Side-chain swaps in an antibody Fv modelled against a Patescibacteria transcriptional regulator

Target, a transcriptional regulator from the Patescibacteria group (possibly one domain of it): MDKALKQKLGHRFKIIEGQVRGLEEMLRKDIYCIDIITQISAVKHALAGIEDALMQNHLSTCVVHQMKKGKENTAIGEILKVYKLKRR

Starting Fv: VH: QVQLQQPGAELVRPGASVKLSCKASGYDFDLGWINWFKQRPDQGLEWIGRIYPGFGETHYNQKFKDKAILTVDRSSSTAYMQLSSLTSEDSAVYYCTRDDPEGFYLFVPEYWGQGTSVTVSS VL: DVVMTQTPLSLPVSLGDQASISCRSSQTLPDDEAKFLLHWYLQKPGQSPKLLIYKASNRASGVPDRFSGSGSGTDFTLKISRVEAEDLGVYFCSQYYRSLFTFGGGTKLEIK

Backbone model:
Amino acid sequence: MDKALKQKLGHRFKIIEGQVRGLEEMLRKDIYCIDIITQISAVKHALAGIEDALMQNHLSTCVVHQMKKGKENTAIGEILKVYKLKRR
Amino acid sequence: QVQLQQPGAELVRPGASVKLSCKASGYDFDLGWINWFKQRPDQGLEWIGRIYPGFGETHYNQKFKDKAILTVDRSSSTAYMQLSSLTSEDSAVYYCTRDDPEGFYLFVPEYWGQGTSVTVSS
Amino acid sequence: DVVMTQTPLSLPVSLGDQASISCRSSQTLPDDEAKFLLHWYLQKPGQSPKLLIYKASNRASGVPDRFSGSGSGTDFTLKISRVEAEDLGVYFCSQYYRSLFTFGGGTKLEIK
Repeated sequence: MDKALKQKLGHRFKIIEGQVRGLEEMLRKDIYCIDIITQISAVKHALAGIEDALMQNHLSTCVVHQMKKGKENTAIGEILKVYKLKRR
Repeated sequence: QVQLQQPGAELVRPGASVKLSCKASGYDFDLGWINWFKQRPDQGLEWIGRIYPGFGETHYNQKFKDKAILTVDRSSSTAYMQLSSLTSEDSAVYYCTRDDPEGFYLFVPEYWGQGTSVTVSS
Repeated sequence: DVVMTQTPLSLPVSLGDQASISCRSSQTLPDDEAKFLLHWYLQKPGQSPKLLIYKASNRASGVPDRFSGSGSGTDFTLKISRVEAEDLGVYFCSQYYRSLFTFGGGTKLEIK
């Protein structure tokens, strides 16, 4: 993985970590449930954005190498596992 | 450093629409709410609504639901608010804001743009 | 609807005086929730609002310790222990409640 991408995703994880801590505080303070649920949805989408970046990196690096090295079935199998996971 | 850049002024005619911009820099645009506020000298600050750029979710003050449409362009890190069917009551300064960019305290408008003064003249 | 009532509307002071600004919410909330949702801003002439105090009593970054916030329930207070010229402007309280930000009408701090 490229060093710049790793640093960007690492920073995004730190932001998400802060947002989850904020959610726990809102729960402790009995903040309106809809506001808590709304922010939970925002965190879920932020994590999905990290997944998309990791998959794009995987496709452009590991999958390309697997196709060149005769490991097509491994590449396809791993992508299908992710597809089935995300479809659920 | 966190910055929210807004144009200084817009002059528009009654009945028209205007699209106000808020260009963000110095933080992760996708992660965190952008709020919009209206300020008139005689009526103080009013919350219009908010948008989460990473997934486009919007929430509106019911008062502004038929007046304002919030959007983003993630590729240019720019939030937009379109105001429609303008009247003299829409003449105000409009601010965009951002919560804590590190995510520690939610729903606290911390960083404010310079504001756009909208004048609706007949 | 929540109404935030600020008093006084205008507060003339001499430099070095203590100033005290009150904010009352029409919405009764448990003390911890009310504190969590209440913030204070200063708007200087020609400028946008600047966050001073968040969650009733926490100073924002760069805010001098002469500013303090306190209060609970429906009644909140911002105090300035020694007013300086840079403190002049309009002070707003705000409360976030059930997905809505509501602001007080403002208190203008000015020199006698």

The site is mostly helical. The heavy chain covers target R12, I15, Q19 and the stretch from T38 to A46, while the light chain meets E25, K29 and the loop around I31. Both reach target M26 and D35. Residues are numbered sequentially along each chain. All structures and outcomes here are model predictions, untested by experiment.

1. Heavy-chain D28E + F55N. D28 forms a salt bridge with target R12, and F55 lies against target S41, A42 and H45. The calculation shows no preference, so the starting design stays. E28 keeps the bridge and reaches target I15, while N55 retains only H45. New hydrogen bonds from heavy-chain L31 and Y52 may offset the lost packing.

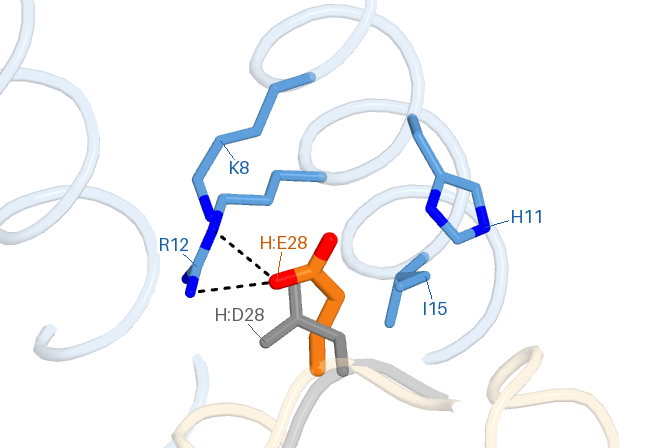
Heavy-chain D28E near target K8, R12 and I15, with the old side chain gray, the new one orange and target residues blue. In every panel, a dashed line is a polar contact in that particular model; the text counts only contacts that most of the models share.

2. Heavy-chain L31V + R50E. L31 sits against target R12, I15 and A46, whereas R50 only grazes target T38. The pair is strongly disfavored by the calculation. No reliable pose emerges, so contacts cannot show whether the shorter side chain or the charge reversal matters more.

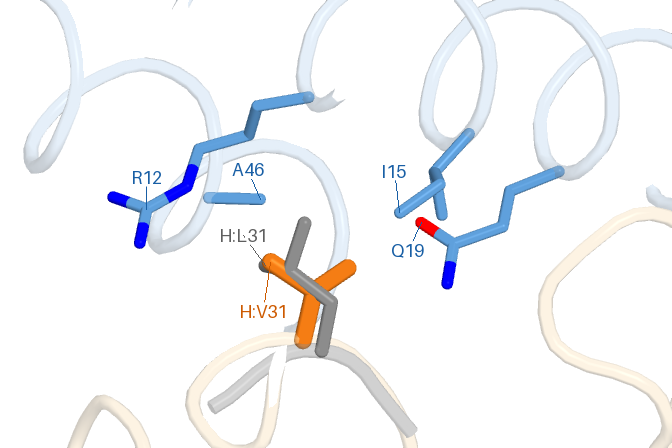
Heavy-chain L31V near target R12, I15 and A46.

3. Heavy-chain L31K + light-chain R98N. L31 occupies the patch beside target I15, and R98 rests on target Y32. This candidate is heavily disfavored, and its placement is uncertain. Lysine would bring a positive charge to a largely nonpolar spot beside target R12, a plausible cost that cannot be separated from the other swap.

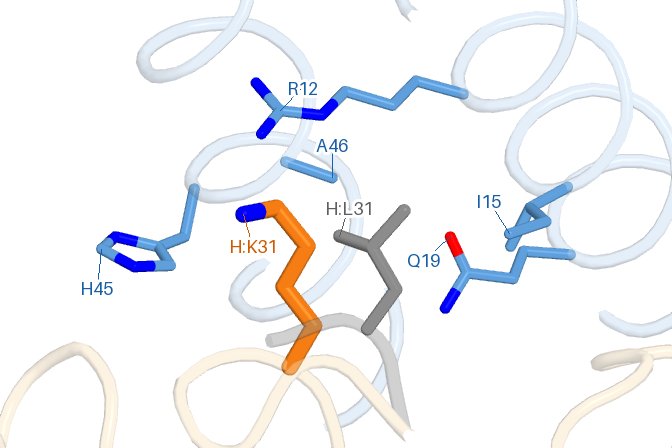
Heavy-chain L31K near target R12, I15 and A46.

4. Heavy-chain D28P + L31F + Y52F + L106F. D28 and L31 both meet target R12, Y52 touches target A42, and L106 touches target G22 and Q39. The calculation disfavors the set. F31 adds target I16 and F106 adds Q19, L23 and M26, but P28 has no salt bridge, and heavy-chain F55 leaves target S41 and A42. The added bulk may disturb the neighboring fit.

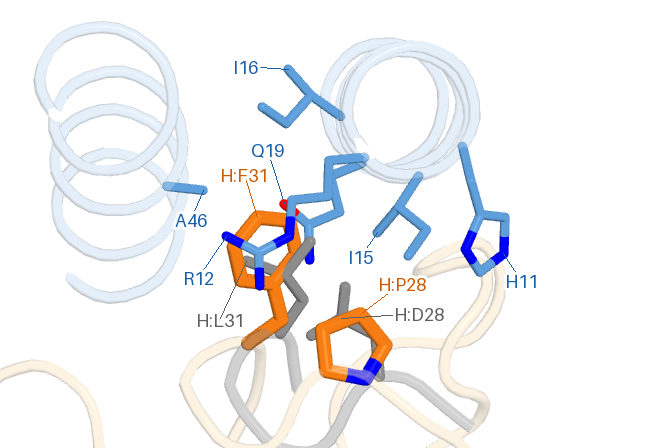
Heavy-chain L31F and D28P near target R12, I15, I16 and A46.

5. Heavy-chain D28Q + Y52W. D28 pairs with target R12, and Y52 lies on target A42. The result is about level with the starting design, which is retained. Q28 hydrogen-bonds to R12 and touches target I15, while W52 extends to target Q19. A neutral polar group at heavy-chain 28 seems tolerable, at least in this pairing.

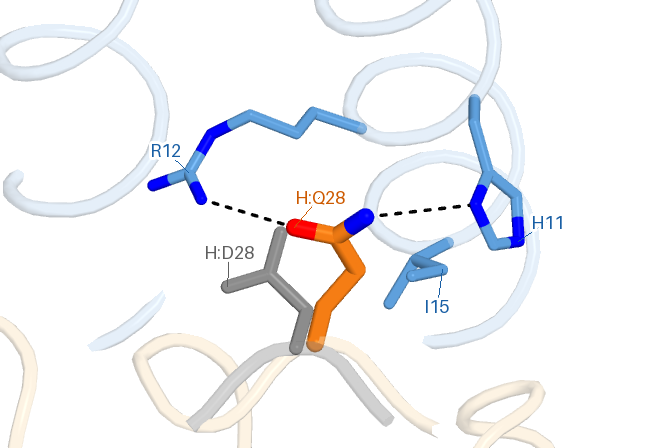
Heavy-chain D28Q near target R12 and I15.

6. Heavy-chain D30L + L31V. D30 supplies another salt bridge to target R12, and L31 spans target R12, I15 and A46. These swaps are disfavored by the calculation. L30 scarcely reaches R12, V31 loses I15, and heavy-chain F55 slips off target S41 and A42. Gains by heavy-chain W33 and Y52 apparently cannot repay the lost charge pair and packing.

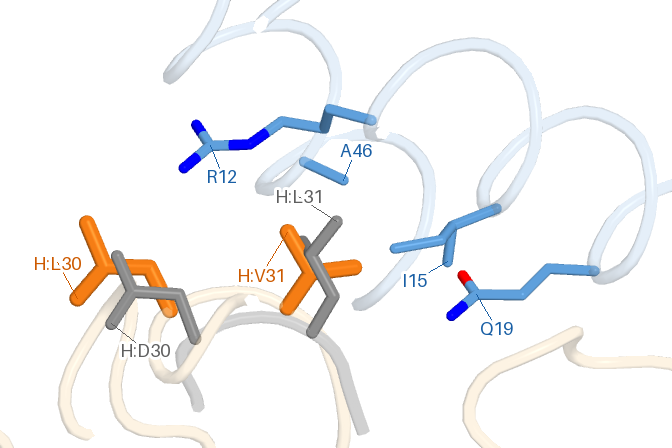
Heavy-chain L31V and D30L near target R12, I15 and A46.

7. Light-chain E33R + R98Y. E33 brushes target K29, D30 and I31, and R98 leans on target Y32. Neither favored nor disfavored, the candidate is set aside. R33 hydrogen-bonds to the backbone of target D30, and Y98 keeps the Y32 contact, suggesting that light-chain 98 need not be charged.

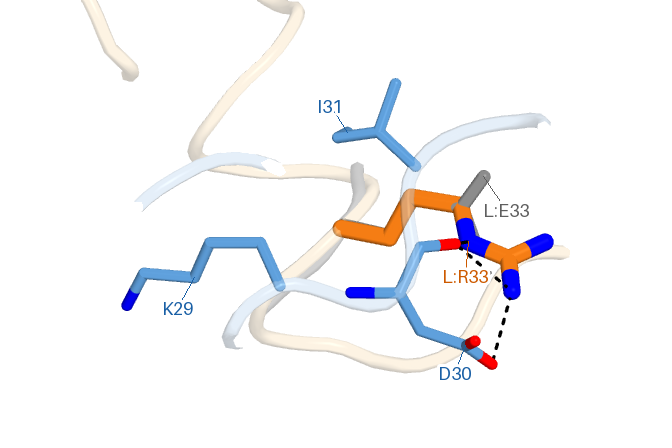
Light-chain E33R near target K29, D30 and I31.

8. Heavy-chain F107Y + light-chain Y96N. F107 lies against target M26 and D35, and Y96 both packs against and hydrogen-bonds to D35. The calculation favors this candidate, making it the best design so far. Y107 keeps the ring contacts and adds a hydrogen bond to the D35 backbone, while heavy-chain L106 gains target L23 and M26. N96 has no stable target contact. The added hydroxyl is a plausible contributor, though neither swap is tried alone.

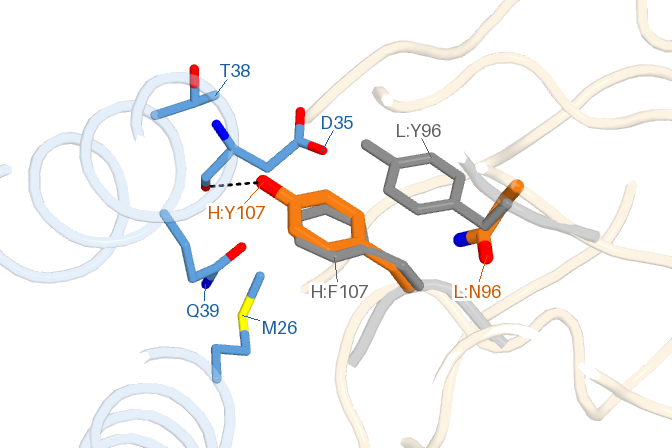
Heavy-chain F107Y and light-chain Y96N near target M26, D35 and Q39.

9. Heavy-chain Y52E + light-chain R98Y. Y52 now hydrogen-bonds to target Q19 as well as touching target A42, and R98 contacts target Y32. Relative to candidate 8, the pair is sharply disfavored and yields no dependable pose. Since R98Y is tolerated in candidate 7, suspicion falls on Y52E, which puts a charge in place of a ring over the small, nonpolar A42.

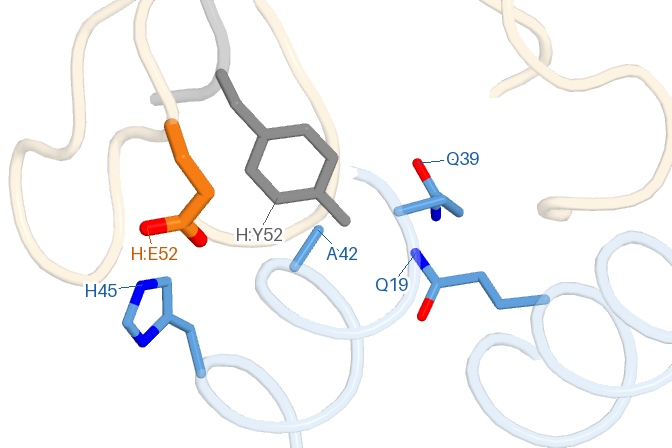
Heavy-chain Y52E near target Q19, A42 and H45.

10. Heavy-chain D30W + L31F + F55V + light-chain L37D. D30 and L31 engage target R12, F55 covers target S41, A42 and H45, and L37 just reaches target I31. The calculation strongly disfavors the combination. With no trustworthy pose, the cause is unresolved, although removing an acid and placing large rings side by side at R12 could contribute.

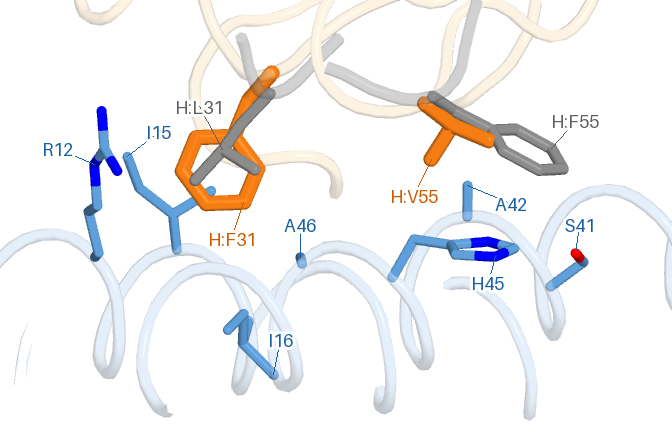
Heavy-chain L31F and F55V near target R12, I15, A42 and H45.

11. Heavy-chain L31M + Y52H. L31 contacts target R12, I15 and A46, and Y52 contacts target Q19 and A42. Favored over candidate 8, this becomes the best design so far. M31 keeps the leucine's contacts, reaches target I16 and hydrogen-bonds to Q19 through its backbone. H52 stays on A42, although it and several heavy-chain CDR-H3 residues give up contacts around target G18 and Q19. Flexible, nonpolar methionine beside a smaller ring may fit this surface better.

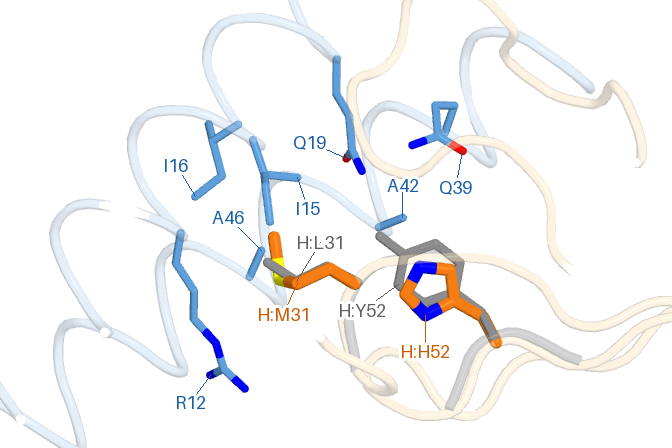
Heavy-chain L31M and Y52H near target I15, I16, Q19 and A42.

12. Heavy-chain D28E + light-chain D32I. D28 bridges to target R12, and D32 touches target K29. The calculation rates the candidate about equal to candidate 11, which stays. E28 pairs with both target K8 and R12, and I32 still meets K29. As in candidate 1, the longer acid reaches further without an evident gain, perhaps because exposed salt bridges compete with water.

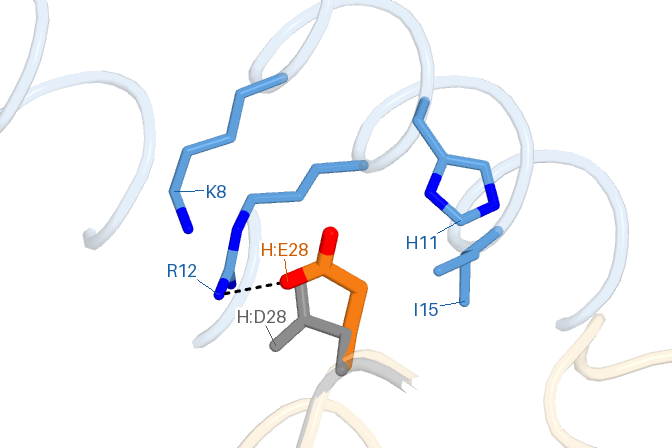
Heavy-chain D28E near target K8, R12 and I15.

13. Heavy-chain D30F + R50L + H59G + light-chain R98S. D30 pairs with target R12, R50 skims target D35, H59 rests on target T38, and R98 on target Y32. This set is greatly disfavored by the calculation, and no convincing pose is found. The swaps remove charges and shrink contacting side chains together, so no single cause can be assigned.

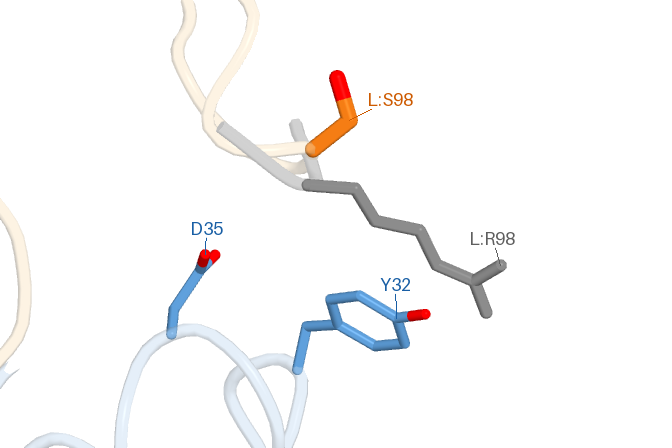
Light-chain R98S near target Y32 and D35, with the variant laid onto the earlier design's pose.

14. Heavy-chain D30E + P101M + light-chain E33K + N96Y. D30 bridges to target R12, and the P101 backbone hydrogen-bonds to target Q19. E33 lightly touches target K29 through Y32, while N96 has no lasting contact. The calculation favors these swaps, and all carry forward in the best design so far. E30 and M101 preserve the old interactions, and K33 bonds to the target D30 backbone and packs against I31. Y96 recovers its hold on target D35, and heavy-chain Y107 gains a bond to the target Q39 backbone. Having both tyrosines at D35 may help, but the credit cannot be divided.

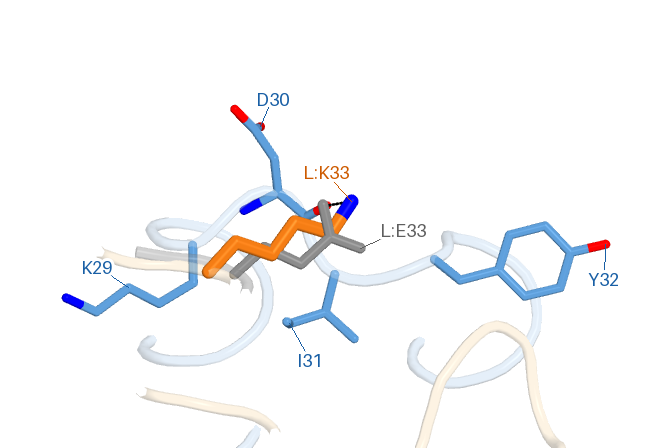
Light-chain E33K near target K29, D30, I31 and Y32.

15. Heavy-chain M31Q + F55I. M31 contacts target R12, I15, Q19 and A46, and F55 covers target S41, A42 and H45. Against candidate 14, the pair is strongly disfavored. Q31 retains only A46, and both I55 and heavy-chain H52 lose A42. Glutamine is similar to methionine in length, so its polarity may be what fits poorly, though I55 could share the cost.

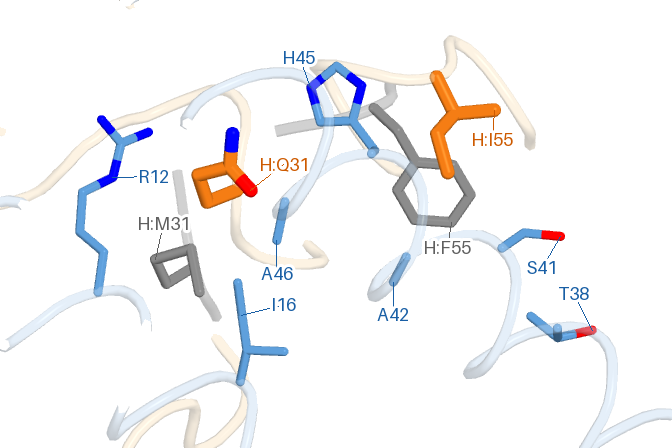
Heavy-chain M31Q and F55I near target R12, A42, H45 and A46.

16. Light-chain F36I + S99T. F36 spreads across target E25, M26, K29 and I31, and S99 hydrogen-bonds to target D35 through both backbone and side chain. The calculation disfavors this candidate. I36 loses E25 and M26, T99 keeps only the backbone bond, and heavy-chain Y107 lets go of target Q39. These branched replacements probably match the surface less well than a broad ring and a small hydroxyl side chain.

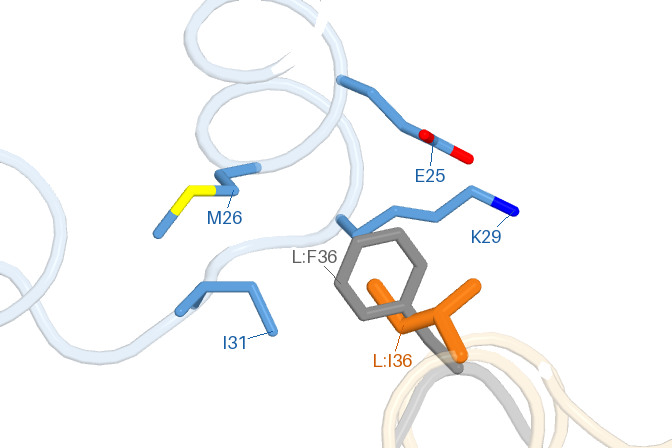
Light-chain F36I near target E25, M26, K29 and I31.

17. Heavy-chain F104I + light-chain R98H. F104 makes only glancing contact with target E25, and R98 lies on target Y32. The calculation finds little difference, and candidate 14 stays. I104 remains peripheral and H98 keeps Y32, which may explain the tolerance, although heavy-chain H52 loses target A42.

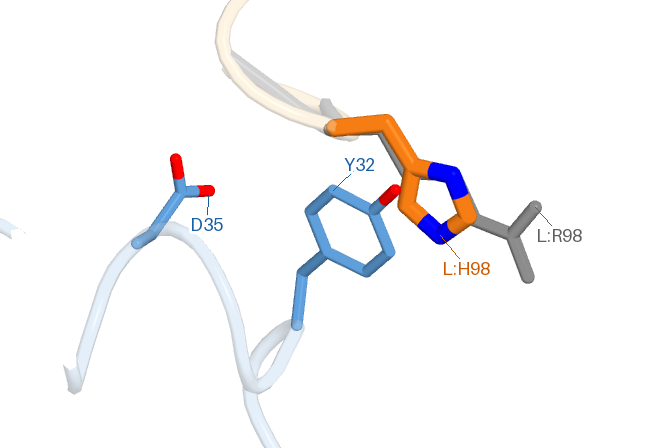
Light-chain R98H near target Y32 and D35.

Candidate 14 is the best overall, strongly favored over the start and with a confidently predicted interface. It carries heavy-chain D30E + L31M + Y52H + P101M + F107Y and light-chain E33K, with light-chain Y96 restored.

Final Fv: VH: QVQLQQPGAELVRPGASVKLSCKASGYDFEMGWINWFKQRPDQGLEWIGRIHPGFGETHYNQKFKDKAILTVDRSSSTAYMQLSSLTSEDSAVYYCTRDDMEGFYLYVPEYWGQGTSVTVSS VL: DVVMTQTPLSLPVSLGDQASISCRSSQTLPDDKAKFLLHWYLQKPGQSPKLLIYKASNRASGVPDRFSGSGSGTDFTLKISRVEAEDLGVYFCSQYYRSLFTFGGGTKLEIK

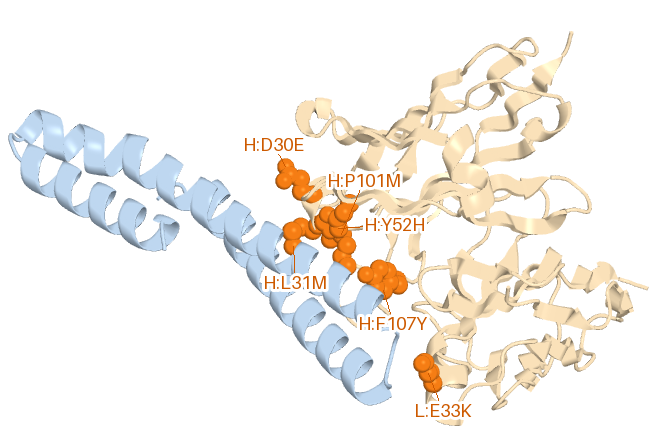
The final complex, with the target pale blue, the binder pale orange and side chains that differ from the start as orange spheres.

For this target, the predictions favor an acid at heavy-chain 30 facing target R12, an acidic or polar residue at heavy-chain 28, and methionine or leucine at heavy-chain 31 over target I15 and A46. They favor a ring at heavy-chain 52 over target A42. Heavy-chain F55 is retained beside it, though asparagine is tolerated there in one candidate. Around target M26, D35 and Q39, the preferred design combines heavy-chain W33, L106 and Y107 with light-chain F36, Y96 and S99. Heavy-chain 104 and light-chain 32 appear permissive, and light-chain 98 accepts arginine, tyrosine or histidine against target Y32.

The predictions argue against hydrophobic residues at heavy-chain 30, short, polar, charged or aromatic replacements at heavy-chain 31, an acid at heavy-chain 52, and branched replacements at heavy-chain 55 or light-chain 36 and 99. Each of these preferences is inferred from combined swaps, and extra contacts alone do not reliably give a more favored design.